Student: Which surface of the target does this nanobody cover?

Tutor: The target is a type II toxin-antitoxin system RelE/ParE family toxin from Actinomycetes. The nanobody covers helices near its N-terminus and the edge of a neighbouring strand. All the structures and binding outcomes discussed here are computed predictions, not measurements.

Student: Here is the target sequence: MHNLNAAKGWAELLAQAPGNLDRAWVEITSDPRSVANPSRQHRLKFELKSIKMGGAELEQWQYEITGGGRIWYAIADEERTLYLTLAGTGHPRQTDRRR

And here is the starting nanobody: EVKLVESGGGLVQPGGSLRLSCAASGFTGDVLLMGWYRQTPGKQRDLVADIRGDGGKRYGDSVKGRFTISRDNTKNTVYLQMNSLKPEDTAVYYCARLEAGGSIPVLYWGQGTQVTVSS

Predicted structure:
């Protein structure tokens, strides 16, 4: 069973929950490290709290989309870059690969 | 090497207009979203306007009716027409691009262009 990549997951979120994706996008881009709503936006824990991307070890965070969907993102401040490491609707048809 | 270059900022009087441009080069993936954000000193970055790959547009509440985002896909450029400018619009404006980048989408920001609205 192939896991859905984050780009496909973004497209599915946009198709199925565009309003929730809009809110998530605004909040992530406004403050990727916000702790204002920790049930929705928070740093991942344990082995997932960091990930290597672009030659650096980056903080990894989660934003939960209503309906079981979610986005994981890695923050690369020095490169003015965010990597969307996971995105998905939570539907049983496909699952994203961890890592 | 990927690059976002903002231009068109400057000093303008209240009520005036400016047109910002953001030229993207070096990108090879499909664009998922492009837009403009702004930041004032000591504050977080706020959404000004974005345009999604499906053509949907979104505006921040404080700029609706005054700003218009548009895109020229043949030149890989996004524009922000800013009318009826107010002192509150004073900020550094950043272009941002979310690109499909293979299996992992990547969001990039430019270095920003200063817009100053003052009498």
């Amino acid at each position: 069973m192939h896991n859905l990549n984050a780009a496909k997951g973004w497209a599915e979120l946009l198709a199925q929950a565009p309003g929730n994706l809009d809110r998530a996008w605004v909040e992530i881009t406004s403050d990727p490290r916000s702790v204002a709503n920790p049930s929705r936006q928070h740093r991942l824990k344990f082995e997932l709290k960091s990930i290597k991307m672009g030659g650096a070890e980056l903080e990894q965070w989660q934003y939960e989309i209503t309906g079981g969907g979610r986005i994981w993102y890695a923050i690369a401040d020095e490169e003015r870059t965010l990597y969307l490491t996971l995105a998905g609707t939570g539907h049983p048809r496909q699952t994203d690969r961890r890592r | 090497e990927v690059k976002l270059v903002e231009s068109g900022g400057g000093l303008v009087q209240p009520g005036g207009s400016l047109r910002l441009s953001c030229a993207a080069s070096g990108f090879t993936g499909d664009v998922l979203l492009m837009g403009w954000y702004r930041q004032t000193p000591g504050k977080q970055r706020d959404l000004v306007a974005d345009i999604r790959g499906d053509g949907g547009k979104r505006y921040g509440d404080s700029v609706k009716g005054r700003f218009t985002i548009s895109r020229d896909n043949t030149k890989n450029t996004v524009y922000l027409q800013m009318n009826s400018l107010k002192p509150e619009d004073t900020a550094v404006y950043y272009c941002a691009r979310l690109e499909a980048g293979g299996s992992i989408p990547v969001l990039y920001w430019g270095q920003g262009t200063q817009v100053t609205v003052s009498s």

How do they meet?

Tutor: Numbering runs sequentially along each chain, without an antibody scheme. The binder's CDR3 loop forms backbone hydrogen bonds with target Ala6, Ala7, Leu82 and Leu84. CDR1 meets target Trp10 and Trp25, CDR2 reaches target Leu14 and Asp22, and framework Tyr37 hydrogen-bonds to target Trp25. This design is the current lead, and every swap is in the binder.

Student: Would a variant with Leu33Trp, Arg52Ser and Arg58Tyr outcompete it?

Tutor: No, it is predicted to lose badly. In the lead, CDR1's Leu33 touches target Trp25, while in CDR2, Arg52 meets target Leu14 and Arg58 forms a salt bridge with target Asp22. The variant has no reliable placement, and the blame cannot be divided among its swaps.

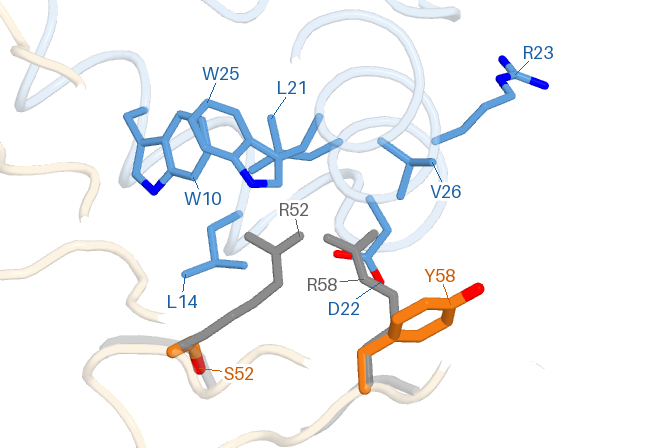
Arg58Tyr and Arg52Ser are overlaid on the lead's pose near target Leu14 and Asp22, with old side chains gray, new ones orange and target residues blue. The close-ups each come from a single predicted structure, whose polar contacts are dashed; only those that persist from model to model count as bonds in the text.

Student: Does Arg52Tyr alone impair binding?

Tutor: Yes, predicted binding is severely impaired. Arginine lies against target Leu14, whereas tyrosine leaves the docking uncertain. A rigid ring may be a poor substitute for a flexible, charged chain.

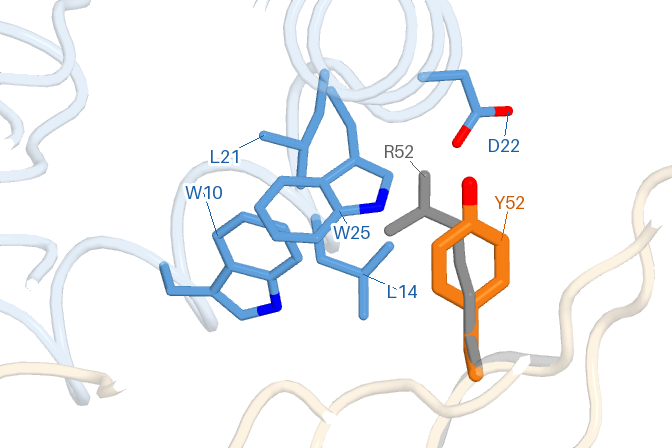
Arg52Tyr is overlaid near target Leu14 and Asp22.

Student: Could Leu107Glu cost the binder some grip?

Tutor: Yes, the modelled grip loosens greatly. This CDR3 leucine nestles against target Trp25 and Leu82, and no convincing complex emerges with glutamate. Burying a charge among those nonpolar groups is probably costly.

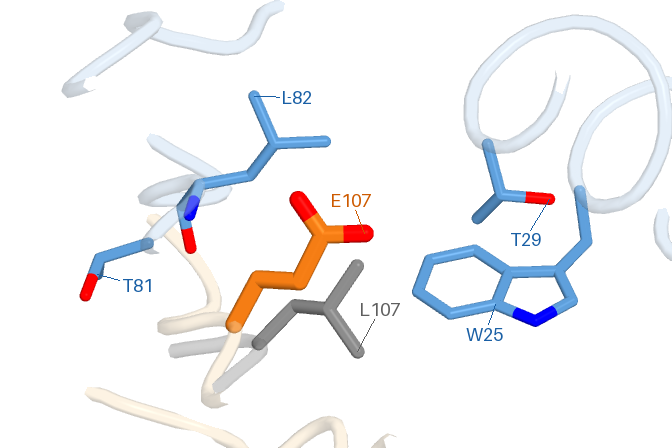
Leu107Glu is overlaid near target Trp25 and Leu82.

Student: Up, down or flat: how do Arg52Val, Ser103Trp and Leu107Gln together affect binding?

Tutor: Down, sharply, in the prediction. Besides altering positions 52 and 107, this replaces CDR3's Ser103, which touches target Asn5 and pairs its backbone with target Ala6 and Ala7. The variant cannot be placed reliably, and no swap is isolated.

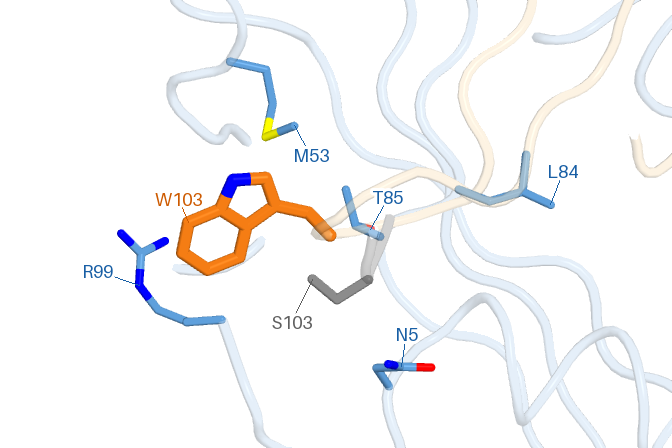
Ser103Trp is overlaid near target Asn5 and Leu84.

Student: Would Leu98Arg outcompete the current lead?

Tutor: No, it is expected to lose by a wide margin. CDR3's Leu98 sits among target Trp10, Trp25 and Leu84. Arginine yields no dependable pose, plausibly because it brings extra length and charge into a hydrophobic cluster.

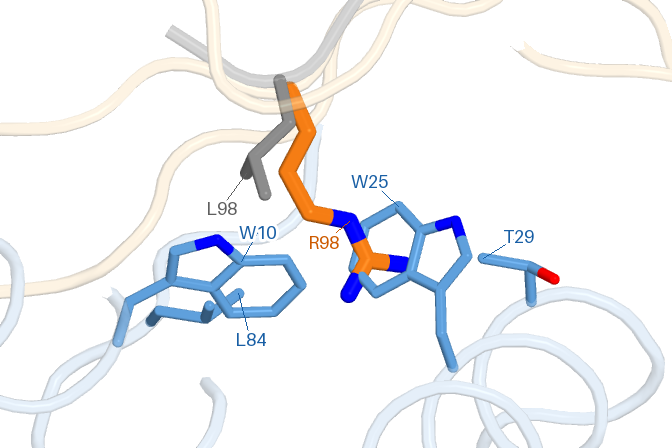
Leu98Arg is overlaid near target Trp10, Trp25 and Leu84.

Student: Does Leu107Lys impair binding?

Tutor: Yes, computed binding suffers heavily. Leucine's fit against target Trp25 and Leu82 gives way to an uncertain arrangement. Since both charges fare poorly, this site seems to want a nonpolar side chain.

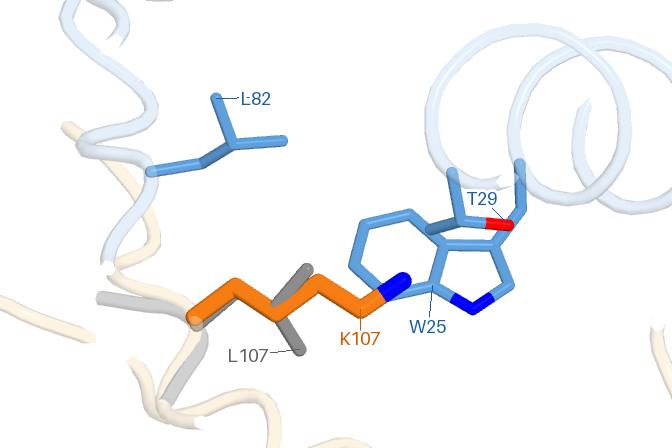
Leu107Lys is overlaid near target Trp25, Thr29 and Leu82.

Student: Could Ala100Gly, Ser103Arg and Val106Asp weaken the grip?

Tutor: Yes, the predicted grip is far looser. In the lead's CDR3, Ala100 grazes target Ala7, Ser103 meets target Asn5, and Val106 rests on target Tyr83. The variant's contacts are unresolved. Added flexibility, crowding or a charge against the aromatic ring could each contribute.

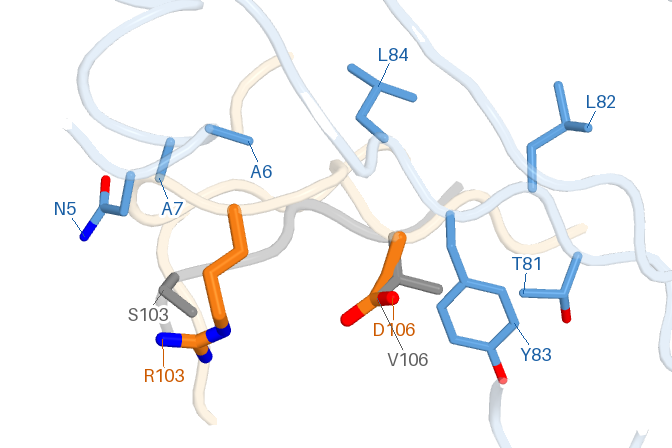
Ser103Arg and Val106Asp are overlaid near target Asn5 and Tyr83.

Student: Up, down or flat for Arg52Leu?

Tutor: Down, far down, as modelled. Leucine might seem a natural partner for target Leu14, which arginine touches, yet no trustworthy pose results. Hydrophobicity alone apparently cannot replace arginine's reach or charge.

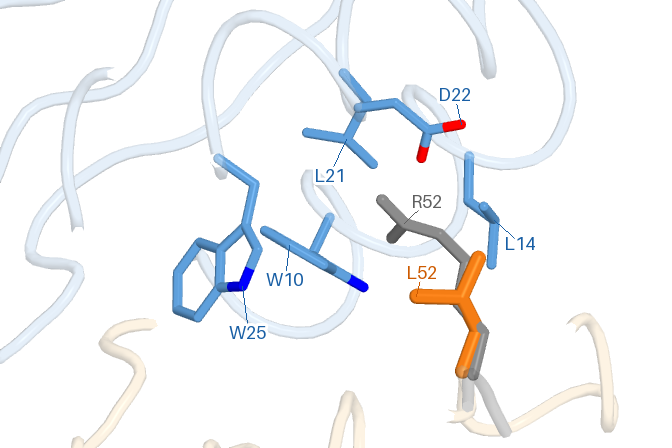
Arg52Leu is overlaid near target Leu14 and Asp22.

Student: Would the Val31Leu, Gly53Ser and Gly56Ser variant outcompete the current lead?

Tutor: Yes, it is predicted to win by a wide margin. Position 31 in CDR1 and positions 53 and 56 in CDR2 make no persistent target contact before or after, so contacts don't explain the gain. Replacing glycines might steady CDR2, but no swap can be credited individually. All three carry forward into the current lead.

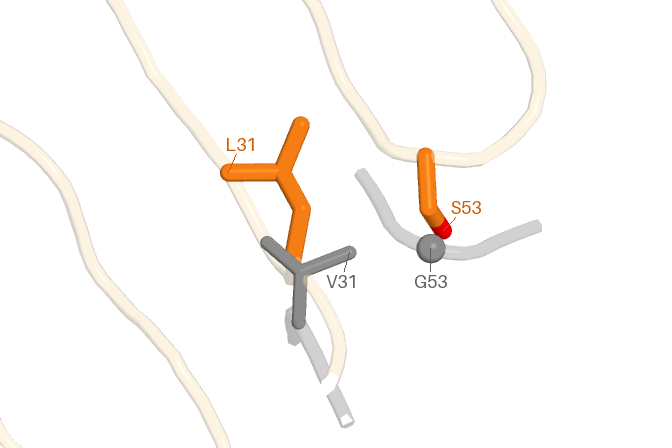
Gly53Ser and Val31Leu are shown, with no target residue close enough to be drawn.

Student: Does Arg58Leu impair this lead's binding?

Tutor: No, it improves predicted binding, and the swap is kept. Arginine makes a salt bridge with target Asp22 and a hydrogen bond to its backbone, whereas leucine simply rests against that residue. Binder Leu47 also loses contact with target Val26, and binder Tyr108 with target Thr81, so the contacts offer no clear explanation. Exposed salt bridges often contribute little because water competes for both partners, and a compact nonpolar contact may serve better here.

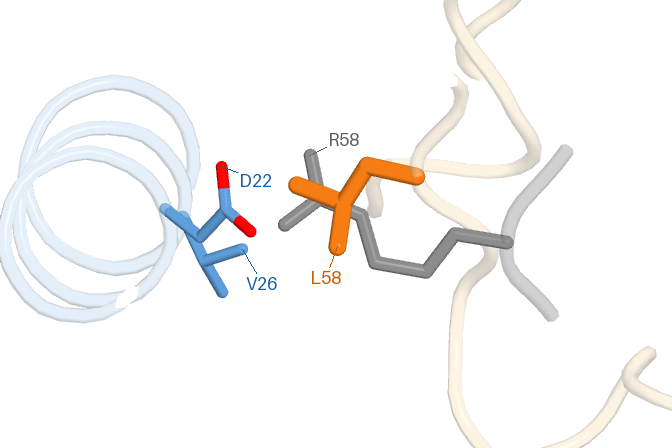
Arg58Leu is shown with target Asp22 and Val26.

Student: Could Leu32Ile, Arg52Gly and Ile104Leu cost some grip?

Tutor: Yes, a great deal of the computed grip. In the current lead, CDR1's Leu32 touches target Trp10, and CDR3's Ile104 meets target Met53 and Tyr83. Binder Arg52 now forms a salt bridge with target Asp22 as well as touching target Leu14. The variant has no clear placement. Losing arginine is a plausible cause, though the other swaps may matter too.

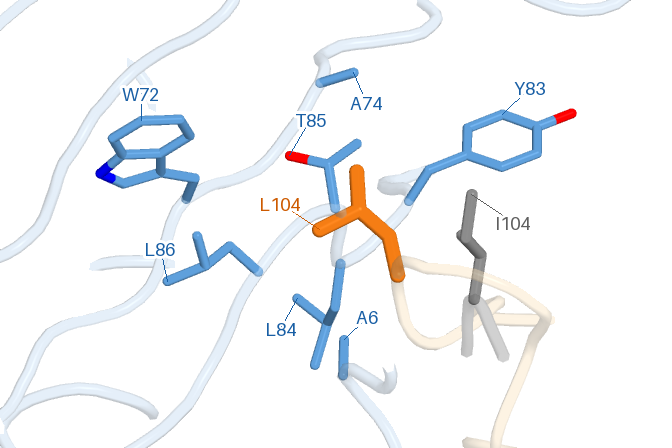
Ile104Leu is overlaid near target Tyr83 and Leu84.

Student: Up, down or flat with Leu98Trp, Ile104Leu and Pro105Asp?

Tutor: Down, with a large predicted loss. Binder Pro105 fits against target Ala6, Ala7 and Leu84, and binder Leu98 also meets that leucine. The altered CDR3 gives no credible docking. Tryptophan may crowd the hydrophobic cluster, and aspartate may be poorly hydrated there.

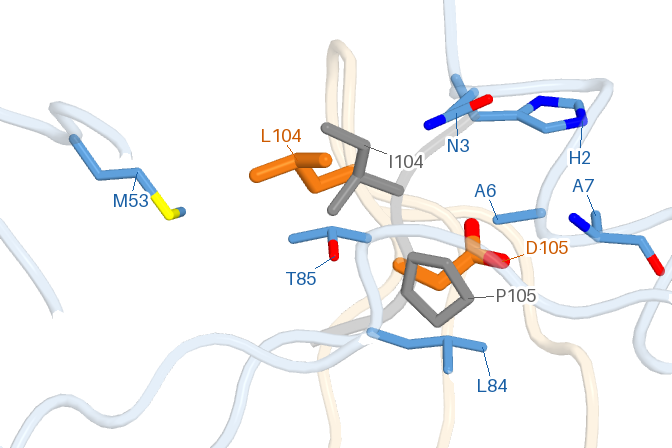
Pro105Asp and Ile104Leu are shown with target Ala6, Ala7, Met53 and Leu84.

Student: Would Leu58Ile, Leu98Val and Ile104Leu together outcompete the current lead?

Tutor: No, the variant is expected to fall far behind. All three swaps preserve nonpolar character, yet the pose becomes uncertain. Valine may be too short to span target Trp10, Trp25 and Leu84 as leucine does, although this combination cannot establish that.

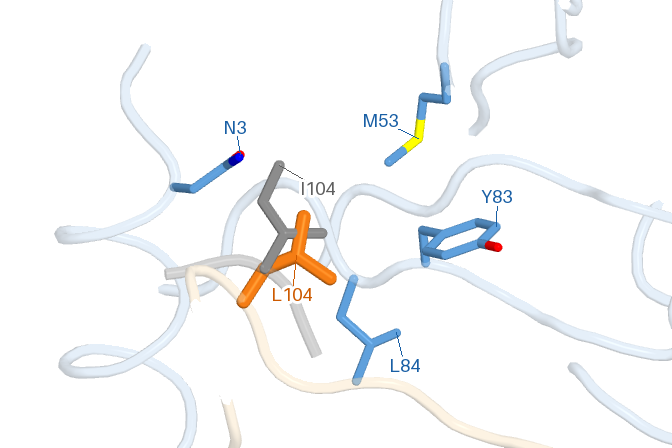
Ile104Leu is shown with target Met53 and Tyr83.

Student: Does Leu58Ile by itself impair binding?

Tutor: No, predicted binding stays about the same, and the current lead keeps leucine. Isoleucine also rests against target Asp22. Elsewhere, binder Leu47 regains target Val26 while binder Ser103 loses target Asn5. This suggests that the preceding loss involves Leu98Val, Ile104Leu or both.

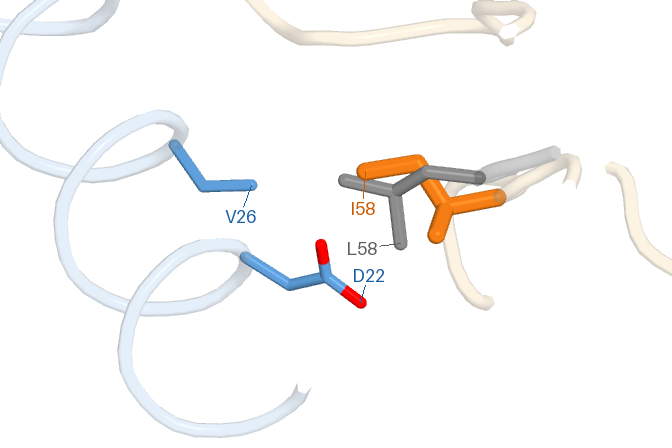
Leu58Ile is shown with target Asp22 and Val26.

Student: Could Leu32Phe, Leu58Asn and Pro105Leu loosen the grip?

Tutor: Yes, the modelled grip loosens greatly. Binder Phe32 keeps target Trp10 and adds Ala7, and binder Leu105 adds target Trp10 to proline's contacts. However, binder Asn58 only brushes target Asp22, binder Ser103 loses its backbone bond to target Ala7, and binder Leu33 and Asp54 lose target Trp10 and Leu14, respectively. The larger side chains may gain contacts at their neighbours' expense.

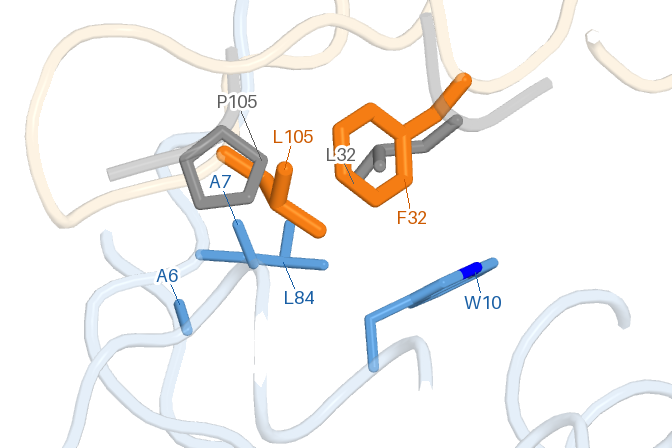
Pro105Leu and Leu32Phe are shown with target Ala7, Trp10 and Leu84.

Student: Up, down or flat for Leu58Glu?

Tutor: Down, steeply, by prediction. Leucine lies against target Asp22, while glutamate gives no settled complex. Repulsion between the two negative charges is a likely reason.

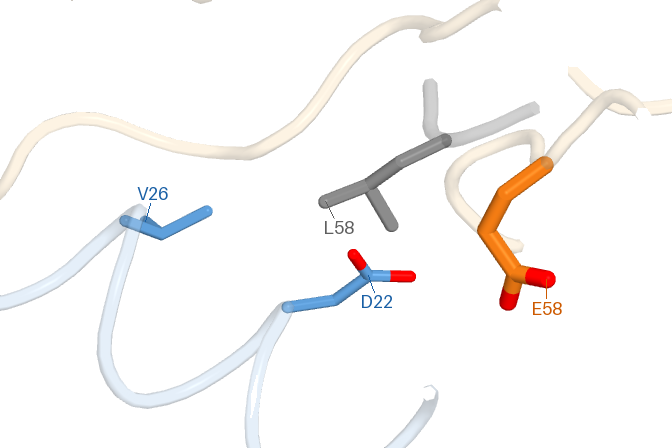
Leu58Glu is shown with target Asp22 and Val26.

Student: Would a variant with Asp54Tyr, Leu98Ser and Ser103Met outcompete the current lead?

Tutor: No, it is predicted to lose heavily. The original residues meet target Leu14, the tryptophan cluster and Asn5, respectively, and their replacements cannot be located with confidence. A small, polar serine at 98 might leave the cluster unfilled, but its effect isn't isolated.

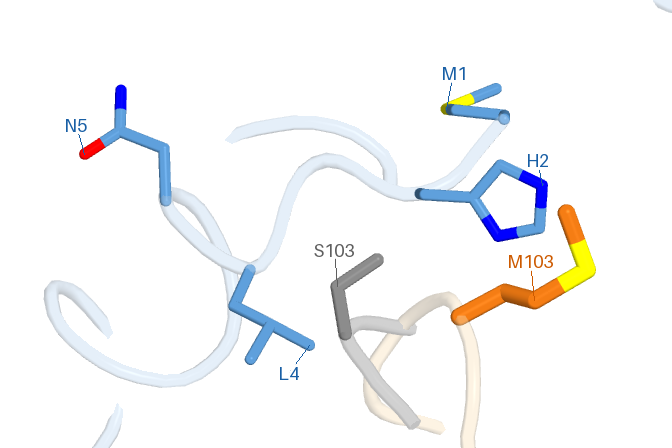
Ser103Met is shown with target Leu4 and Asn5.

Student: Do Leu32Phe, Asp54Arg and Leu58Gln impair binding?

Tutor: Yes, computed binding is much worse. The nanobody shifts, and these positions, previously against target Trp10, Leu14 and Asp22, make no lasting contact. Binder Leu33 loses both target tryptophans, and binder Tyr37 loses its hydrogen bond to target Trp25. Which swap drives the move is unclear.

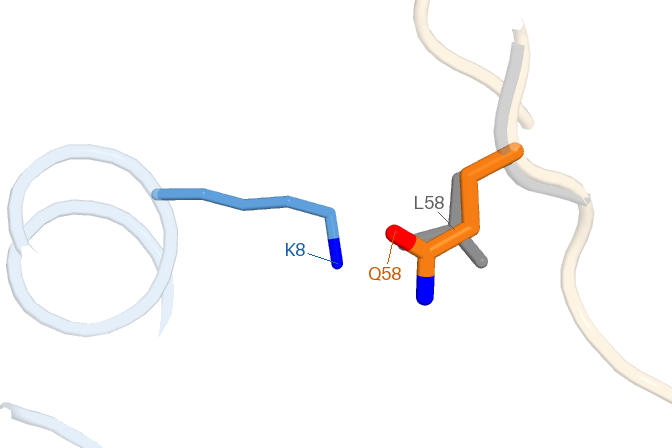
Leu58Gln is shown near target Lys8, with the old binder laid onto the new pose.

Student: Could Leu33His, Arg52Tyr and Leu107Ile cost the binder some grip?

Tutor: Yes, the predicted grip is far weaker. Binder His33 still touches both target tryptophans, and binder Ile107 meets target Trp25 and Leu82. Binder Tyr52 keeps target Leu14 but loses the salt bridge with target Asp22, while binder Ser103 loses target Asn5 and its backbone bond to Ala6. The result agrees with Arg52Tyr alone, without clearing the other swaps.

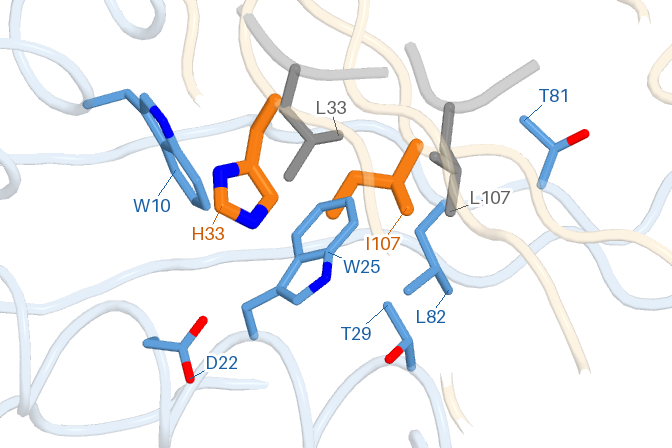
Leu107Ile and Leu33His are shown with target Trp10, Trp25 and Leu82.

Student: Which design ranks best overall?

Tutor: The one carrying Val31Leu, Gly53Ser, Gly56Ser and Arg58Leu. It is predicted to bind far better than the start, with a confidently modelled interface. Its sequence is: EVKLVESGGGLVQPGGSLRLSCAASGFTGDLLLMGWYRQTPGKQRDLVADIRSDGSKLYGDSVKGRFTISRDNTKNTVYLQMNSLKPEDTAVYYCARLEAGGSIPVLYWGQGTQVTVSS

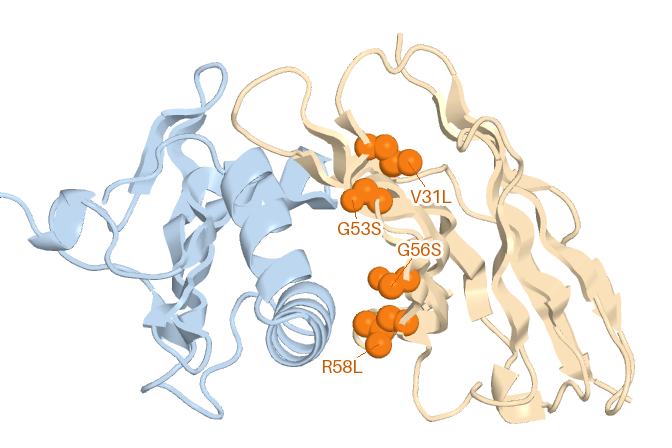
The final complex shows the target in pale blue and the binder in pale orange, with Val31Leu, Gly53Ser, Gly56Ser and Arg58Leu as orange spheres.

Student: What does this target want from a binder?

Tutor: The predictions favor nonpolar side chains around target Trp10 and Trp25, supplied by binder Leu32, Leu33, Leu98 and Leu107. They also favor a CDR3 that pairs with the target's backbone through Ser103, Pro105 and Leu107, while its Ile104 and Val106 cover target Tyr83.

In CDR2, they favor arginine at 52, reaching target Leu14 and Asp22, and leucine or isoleucine at 58. Binder Leu31, Ser53 and Ser56 are favored as a group, despite making no steady contact.

The clearest things to avoid are arginine at 98, either charge at 107, glutamate at 58, and tyrosine or leucine at 52. Extra bulk at 32, 103 or 105 also looks unfavorable, though that evidence comes only from combined swaps.